Client: The site combines exposed backbone, small residues and polar side chains with a few hydrophobic patches. How can a nanobody cover such a surface while satisfying the polar groups it takes away from water?

Consultant: That is the problem posed by these strands and loops of an (S)-ureidoglycine aminohydrolase cupin domain-containing protein from Sordariomycetes. All structures and outcomes here are computed rather than measured, and changes in binding reflect how a model rates each variant's predicted interface.

Client: The target sequence, possibly one domain of the protein, is: MVFETRPRSDVFKVDATPGVPHVWYTEIFGSPATDSIKNPLTAAYLRIDKGPPVSPPVYAFDEAGIVIEGEVNFTDEAGNFATLYKGDTFLIRRGSKMIVSSNRHGVIFKCETQFMGQEIEVKVLGKSNL

The starting nanobody is: QVQLQESGGGLVQPGGSLRLSCAASGFIGSIRIMRWYRQAPGEEREFVAFIDLEFPFTNYADSVKGRFTISRDNGKNTLYLQMNSLKPEDTAVYFCVAVTTTGDQSWGQGTQVTVSS

Numbering is sequential along each chain, without an antibody scheme. Each trial is made on, and compared with, the best design so far, called the parent. What do Phe50Leu and Phe55Gln in CDR2 do?

Consultant: The pair is predicted to be harmful. In the parent, Phe50 lies against the target's Thr75, Glu77, Ala78 and Gly79, while Phe55 covers its Gly51, Pro53 and Ser101. Flat rings suit such shallow surfaces, so losing them may cost packing. The variant cannot be placed reliably, and neither substitution can be blamed individually.

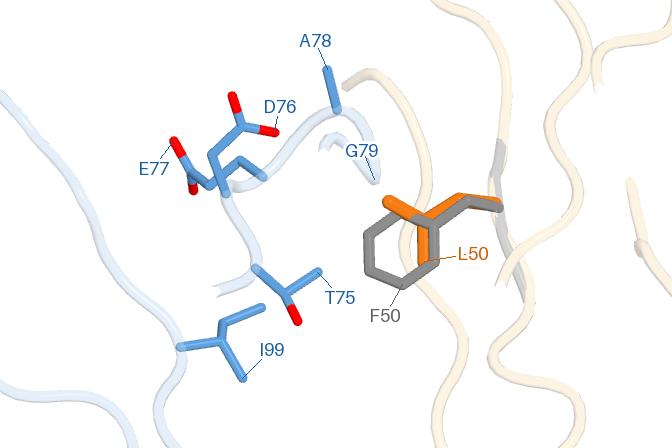
Phe50Leu is overlaid on the parent's pose near target Thr75 to Gly79, with the old side chain gray, the new one orange and target residues blue. Each close-up shows one of several predicted models, with close polar atoms joined by dashes; some don't hold up in repeat predictions, and the text doesn't count them.

Client: What about Arg32Asn in CDR1 with Val99Ile in CDR3?

Consultant: Together they are predicted to be harmful. Arg32 rests on the target's Phe81 and hydrogen-bonds to its Asn103, whereas the binder's Val99 only grazes Gly79 and Phe81. Asparagine may lack arginine's reach, but the variant's position is uncertain and isoleucine could also contribute.

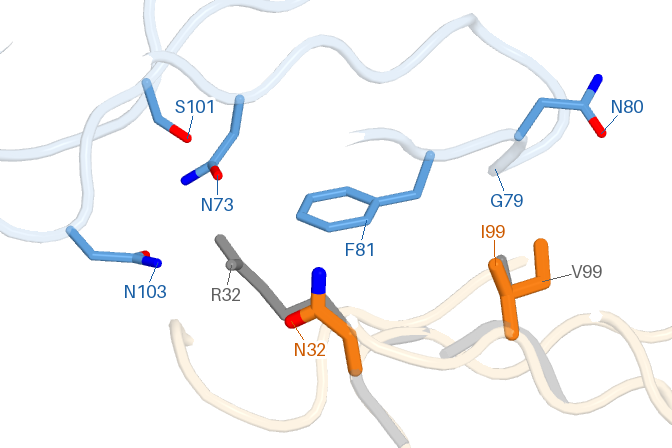
Arg32Asn and Val99Ile are overlaid on the parent's pose near target Gly79, Phe81 and Asn103.

Client: And Arg32Thr alone?

Consultant: It is predicted to be harmful, and this trial isolates position 32. No dependable pose emerges, but a short, branched threonine probably cannot reproduce arginine's extended contact with the target's Phe81 or reach Asn103.

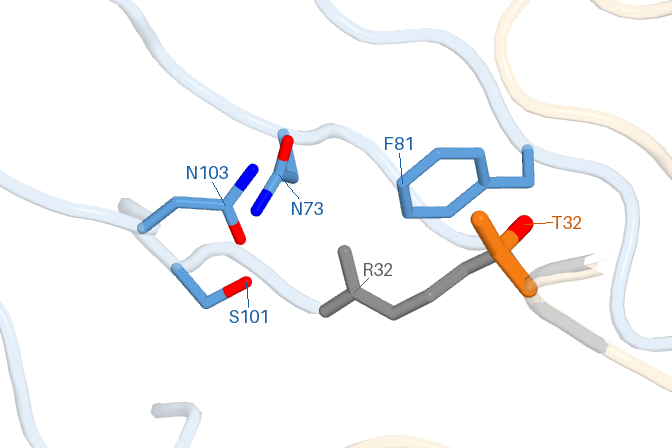
Arg32Thr is overlaid on the parent's pose near target Phe81 and Asn103.

Client: How do Val99Leu and Gln105Ser fare in CDR3?

Consultant: The combination is predicted to be harmful. Leucine reshapes a residue that hardly meets the target, and serine shortens one that hydrogen-bonds to the target's Asn80. Either could matter, and the new arrangement is too uncertain to interpret.

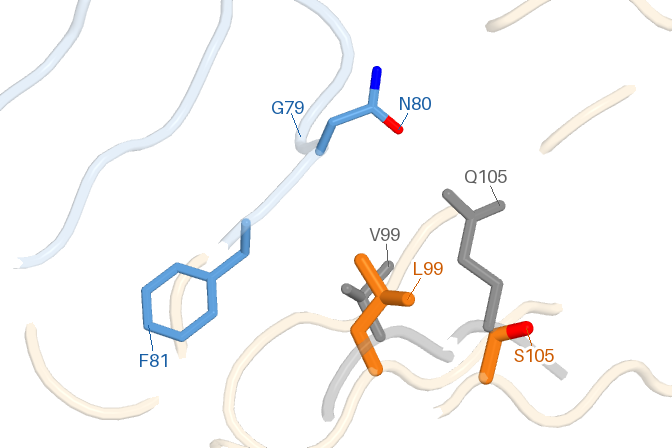
Val99Leu and Gln105Ser are shown with target Gly79, Asn80 and Phe81.

Client: What happens with Arg35Glu in CDR1?

Consultant: Reversing that charge is predicted to be harmful. Arg35 packs against the target's Gly79 and hydrogen-bonds to Asn80 and the backbone of Ala78. Glutamate cannot donate a hydrogen bond to a carbonyl, and the nearby target Asp76 and Glu77 may repel it. That is an inference, since the variant has no reliable placement.

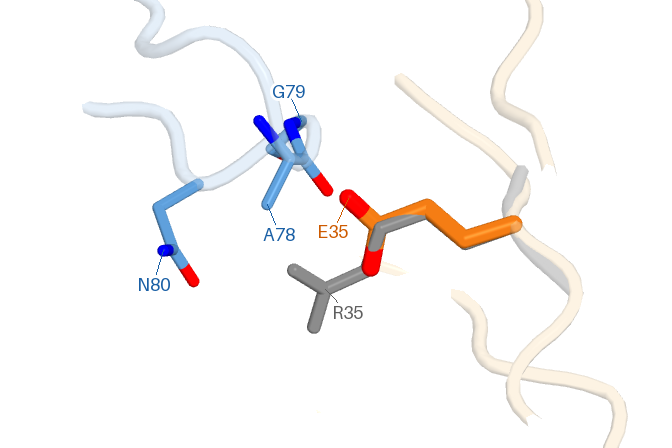
Arg35Glu is overlaid on the parent's pose near target Ala78, Gly79 and Asn80.

Client: How does Arg32His compare?

Consultant: Histidine is predicted to be harmful here, and its pose is unresolved. Although its ring could in principle stack on the target's Phe81, it is shorter than arginine and usually neutral. Reach or charge may be what is missing.

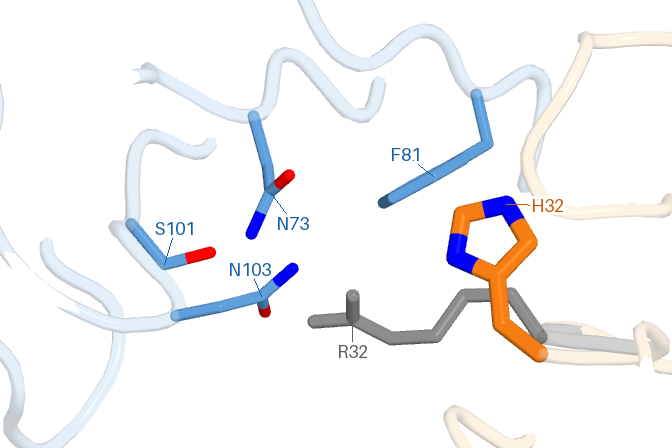
Arg32His is overlaid on the parent's pose near target Phe81 and Asn103.

Client: What about Arg35Lys with Phe57Ile in CDR2?

Consultant: These substitutions are predicted to be helpful, and both enter the parent. Lys35 preserves arginine's contacts with the target's Ala78, Gly79 and Asn80, as suits another long, positive donor. Ile57 keeps phenylalanine's packing against target Pro53 and Ile99 and adds Leu125. A branched side chain may fit that hydrophobic patch better, though the benefit belongs to the pair.

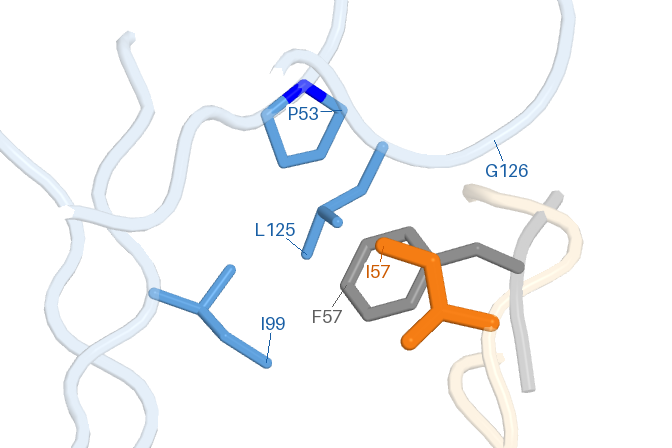
Phe57Ile is shown with target Pro53, Ile99 and Leu125.

Client: What do Arg32Leu and Phe55Thr do?

Consultant: They are predicted to be very harmful. In this parent, Arg32 contacts just the target's Phe81, and Phe55 just its Pro53. Both replacements are smaller and may leave those rings poorly covered, but without a trustworthy pose I cannot apportion the loss.

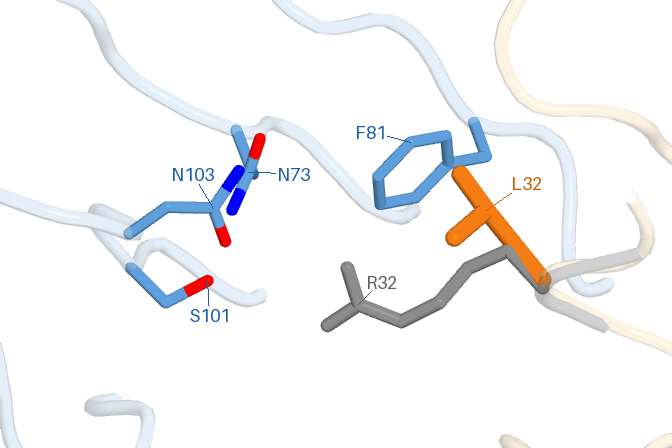
Arg32Leu is overlaid on the parent's pose near target Phe81 and Asn103.

Client: And Arg32Asn with Phe50Ile?

Consultant: This pairing is also predicted to be strongly harmful, with no settled placement. It removes both the arginine on target Phe81 and the ring spanning Thr75 and Glu77 to Gly79. Isoleucine keeps the hydrophobicity but lacks a flat face, which may add to any cost at position 32.

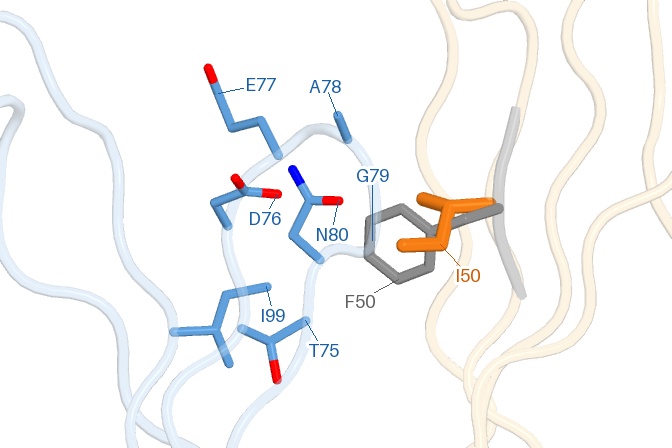
Phe50Ile is overlaid on the parent's pose near target Thr75 to Asn80.

Client: How does Phe55Trp fare?

Consultant: Tryptophan is predicted to be helpful and is carried forward. Where phenylalanine touches only the target's Pro53, the larger indole covers Gly51, Pro52 and Pro53. Proline rings pack well against aromatic faces, and glycine leaves the backbone accessible, so broader coverage plausibly explains the gain.

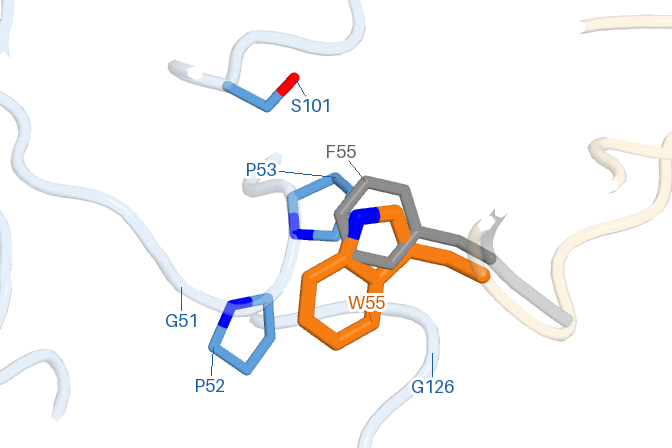
Phe55Trp is shown with target Gly51, Pro52 and Pro53.

Client: What about Pro56Asp and Thr58Tyr, also in CDR2?

Consultant: The two are predicted to be helpful together, and both join the parent. Pro56 lies against the target's Gly126, while Asp56 lies against Lys127, a compatible charge. Thr58 has no persistent contact, but Tyr58 packs against target Ser128 and Asn129 and hydrogen-bonds to the Asn129 backbone. Its own backbone pairs with those of Ser128 and Leu130.

Engaging the target's C-terminal stretch may outweigh the accompanying loss of the bond between binder Gln105 and target Asn80. Neither substitution can take sole credit.

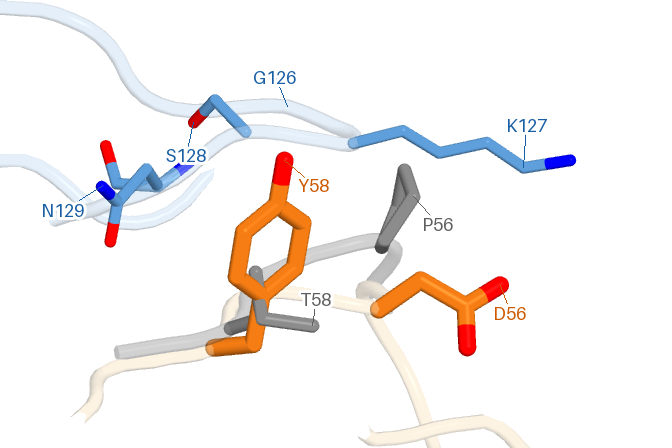
Pro56Asp and Thr58Tyr are shown with target Gly126, Lys127, Ser128 and Asn129.

Client: What does the neighboring Asn59Ser do?

Consultant: It is predicted to be very harmful. Asn59 hydrogen-bonds to the backbone of target Glu77 and touches Leu130. Serine keeps the Leu130 contact but loses the bond, probably because it is too short. The binder's Phe50 and Ile57 gain packing against Leu130, which apparently does not compensate.

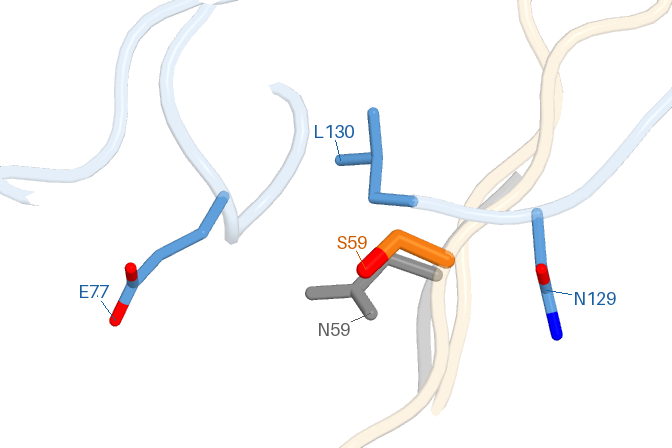
Asn59Ser is shown with target Glu77, Asn129 and Leu130.

Client: And Thr100Asn in CDR3?

Consultant: That is predicted to be harmless, with essentially no change, so the parent stays. Both side chains only brush the target's Phe81, which suggests that little depends on this polar exchange.

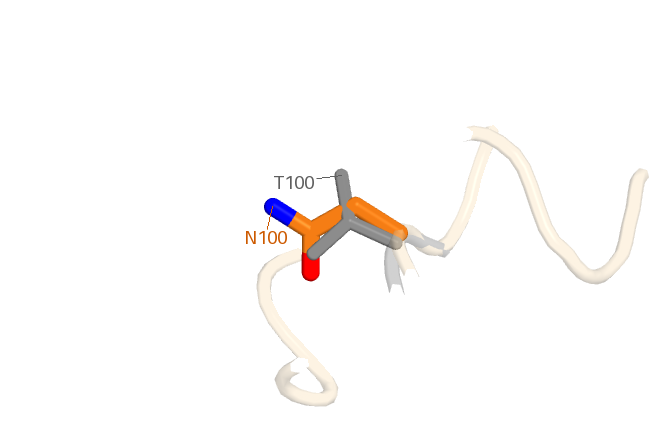
Thr100Asn is shown with no target residue near enough to draw.

Client: How about Asp56Glu?

Consultant: It is predicted to be harmless but no improvement, and Asp56 stays. Glutamate keeps the packing against target Lys127, adds a salt bridge to it and gains a backbone hydrogen bond with Ser128. The contacts alone do not explain the unchanged outcome, though water and side-chain flexibility often offset a surface salt bridge.

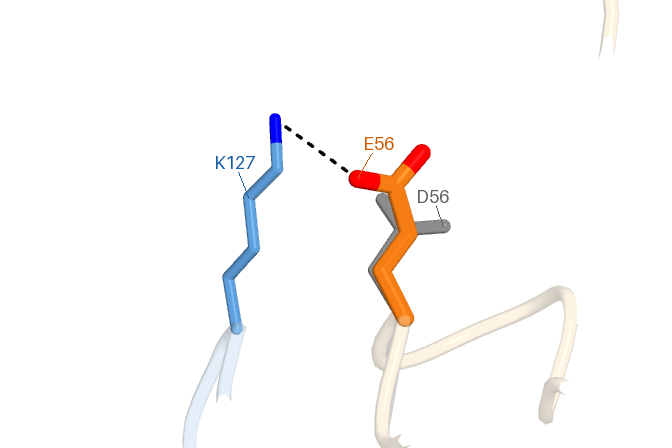
Asp56Glu is shown with target Lys127.

Client: What happens with Tyr58Thr and, in CDR3, Gly103Ser?

Consultant: The pair is predicted to be harmless, roughly matching the parent, and is not adopted. Threonine gives up tyrosine's packing and hydrogen bonds along target Ser128 to Leu130, merely skimming Leu130. Meanwhile, the binder's Ser103 hydrogen-bonds to the backbone of target Phe81, a residue that Gly103 only grazes. The effects may cancel, or Tyr58 may matter less than its contacts suggest.

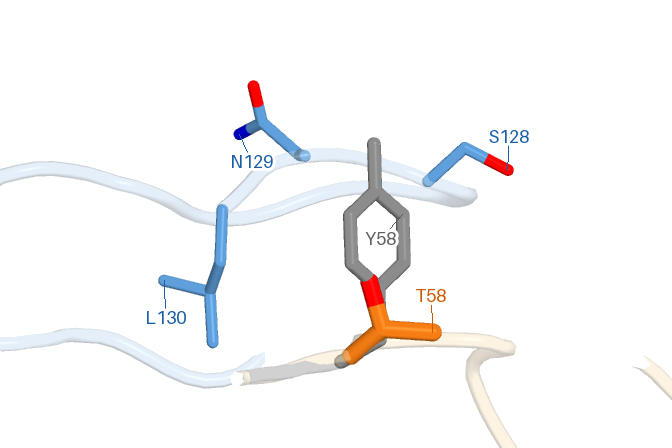
Tyr58Thr is shown with target Ser128, Asn129 and Leu130.

Client: What does Phe50Tyr do?

Consultant: The added hydroxyl is predicted to be severely harmful. Both rings pack against the target's Thr75, Glu77, Ala78 and Gly79, so the contacts do not reveal why. The hydroxyl might crowd the site or be buried without a partner.

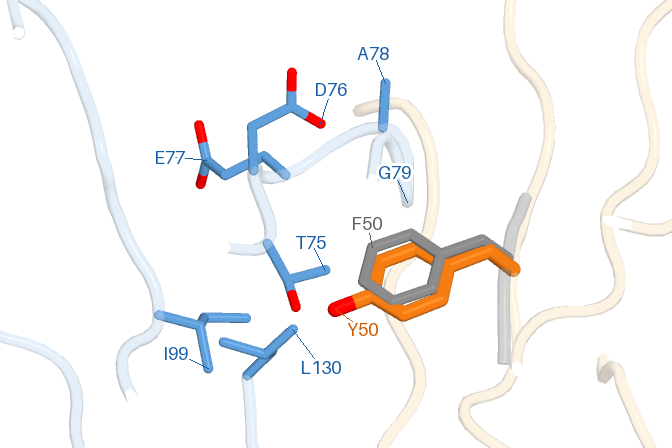
Phe50Tyr is shown with target Thr75 to Gly79, Ile99 and Leu130.

Client: And Asn59Tyr?

Consultant: Tyrosine here is predicted to be highly harmful. It packs against target Glu77, Ile99, Leu125 and Leu130, and binder Gln105 regains its bond to target Asn80. However, asparagine's hydrogen bond to the Glu77 backbone disappears, as it does with serine. That shared loss suggests the bond matters more than extra packing.

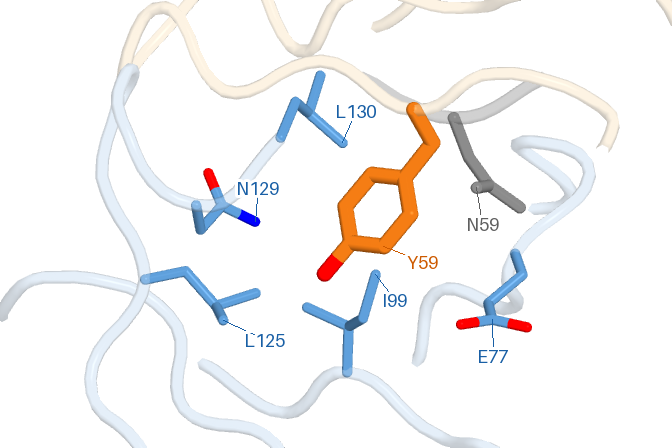
Asn59Tyr is shown with target Glu77, Ile99, Leu125 and Leu130.

Client: Which design is best overall?

Consultant: The one carrying Arg35Lys, Phe55Trp, Pro56Asp, Phe57Ile and Thr58Tyr. It is predicted to be far better than the start, although its modelled interface is only moderately certain and actual binding is unknown.

Its sequence is: QVQLQESGGGLVQPGGSLRLSCAASGFIGSIRIMKWYRQAPGEEREFVAFIDLEWDIYNYADSVKGRFTISRDNGKNTLYLQMNSLKPEDTAVYFCVAVTTTGDQSWGQGTQVTVSS

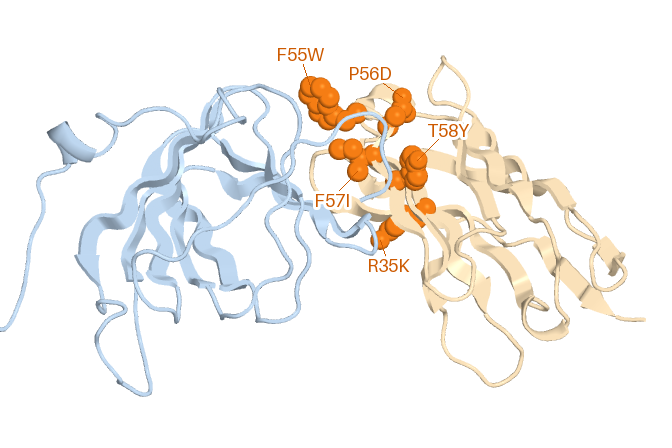
The final complex has the target pale blue, the binder pale orange and side chains that differ from the start as orange spheres.

Client: So what does this target want from a binder?

Consultant: Around the target's Glu77 to Phe81, the predictions favor well-placed hydrogen bonds alongside close packing. They favor a long, positive donor at binder position 35 for Ala78 and Asn80, asparagine at 59 for the Glu77 backbone, phenylalanine at 50 over Thr75 to Gly79, and arginine at 32 against Phe81. The binder's Ile33 and framework Phe47 also pack here, but their alternatives are untested.

For the target's proline loop, they favor a broad aromatic at 55, with tryptophan the best tried. Isoleucine at 57 suits target Pro53 and Leu125, though its benefit appears only alongside Lys35. Toward the C-terminus, either acidic residue serves at 56 beside target Lys127, and Tyr58 makes extensive contact without being clearly essential.

The predictions argue against shortening Arg32, placing an acid at 35, adding a hydroxyl to Phe50, or trading Asn59's backbone bond for more packing. Smaller, nonaromatic residues at 50 and 55 also look risky, although they appear only in combinations.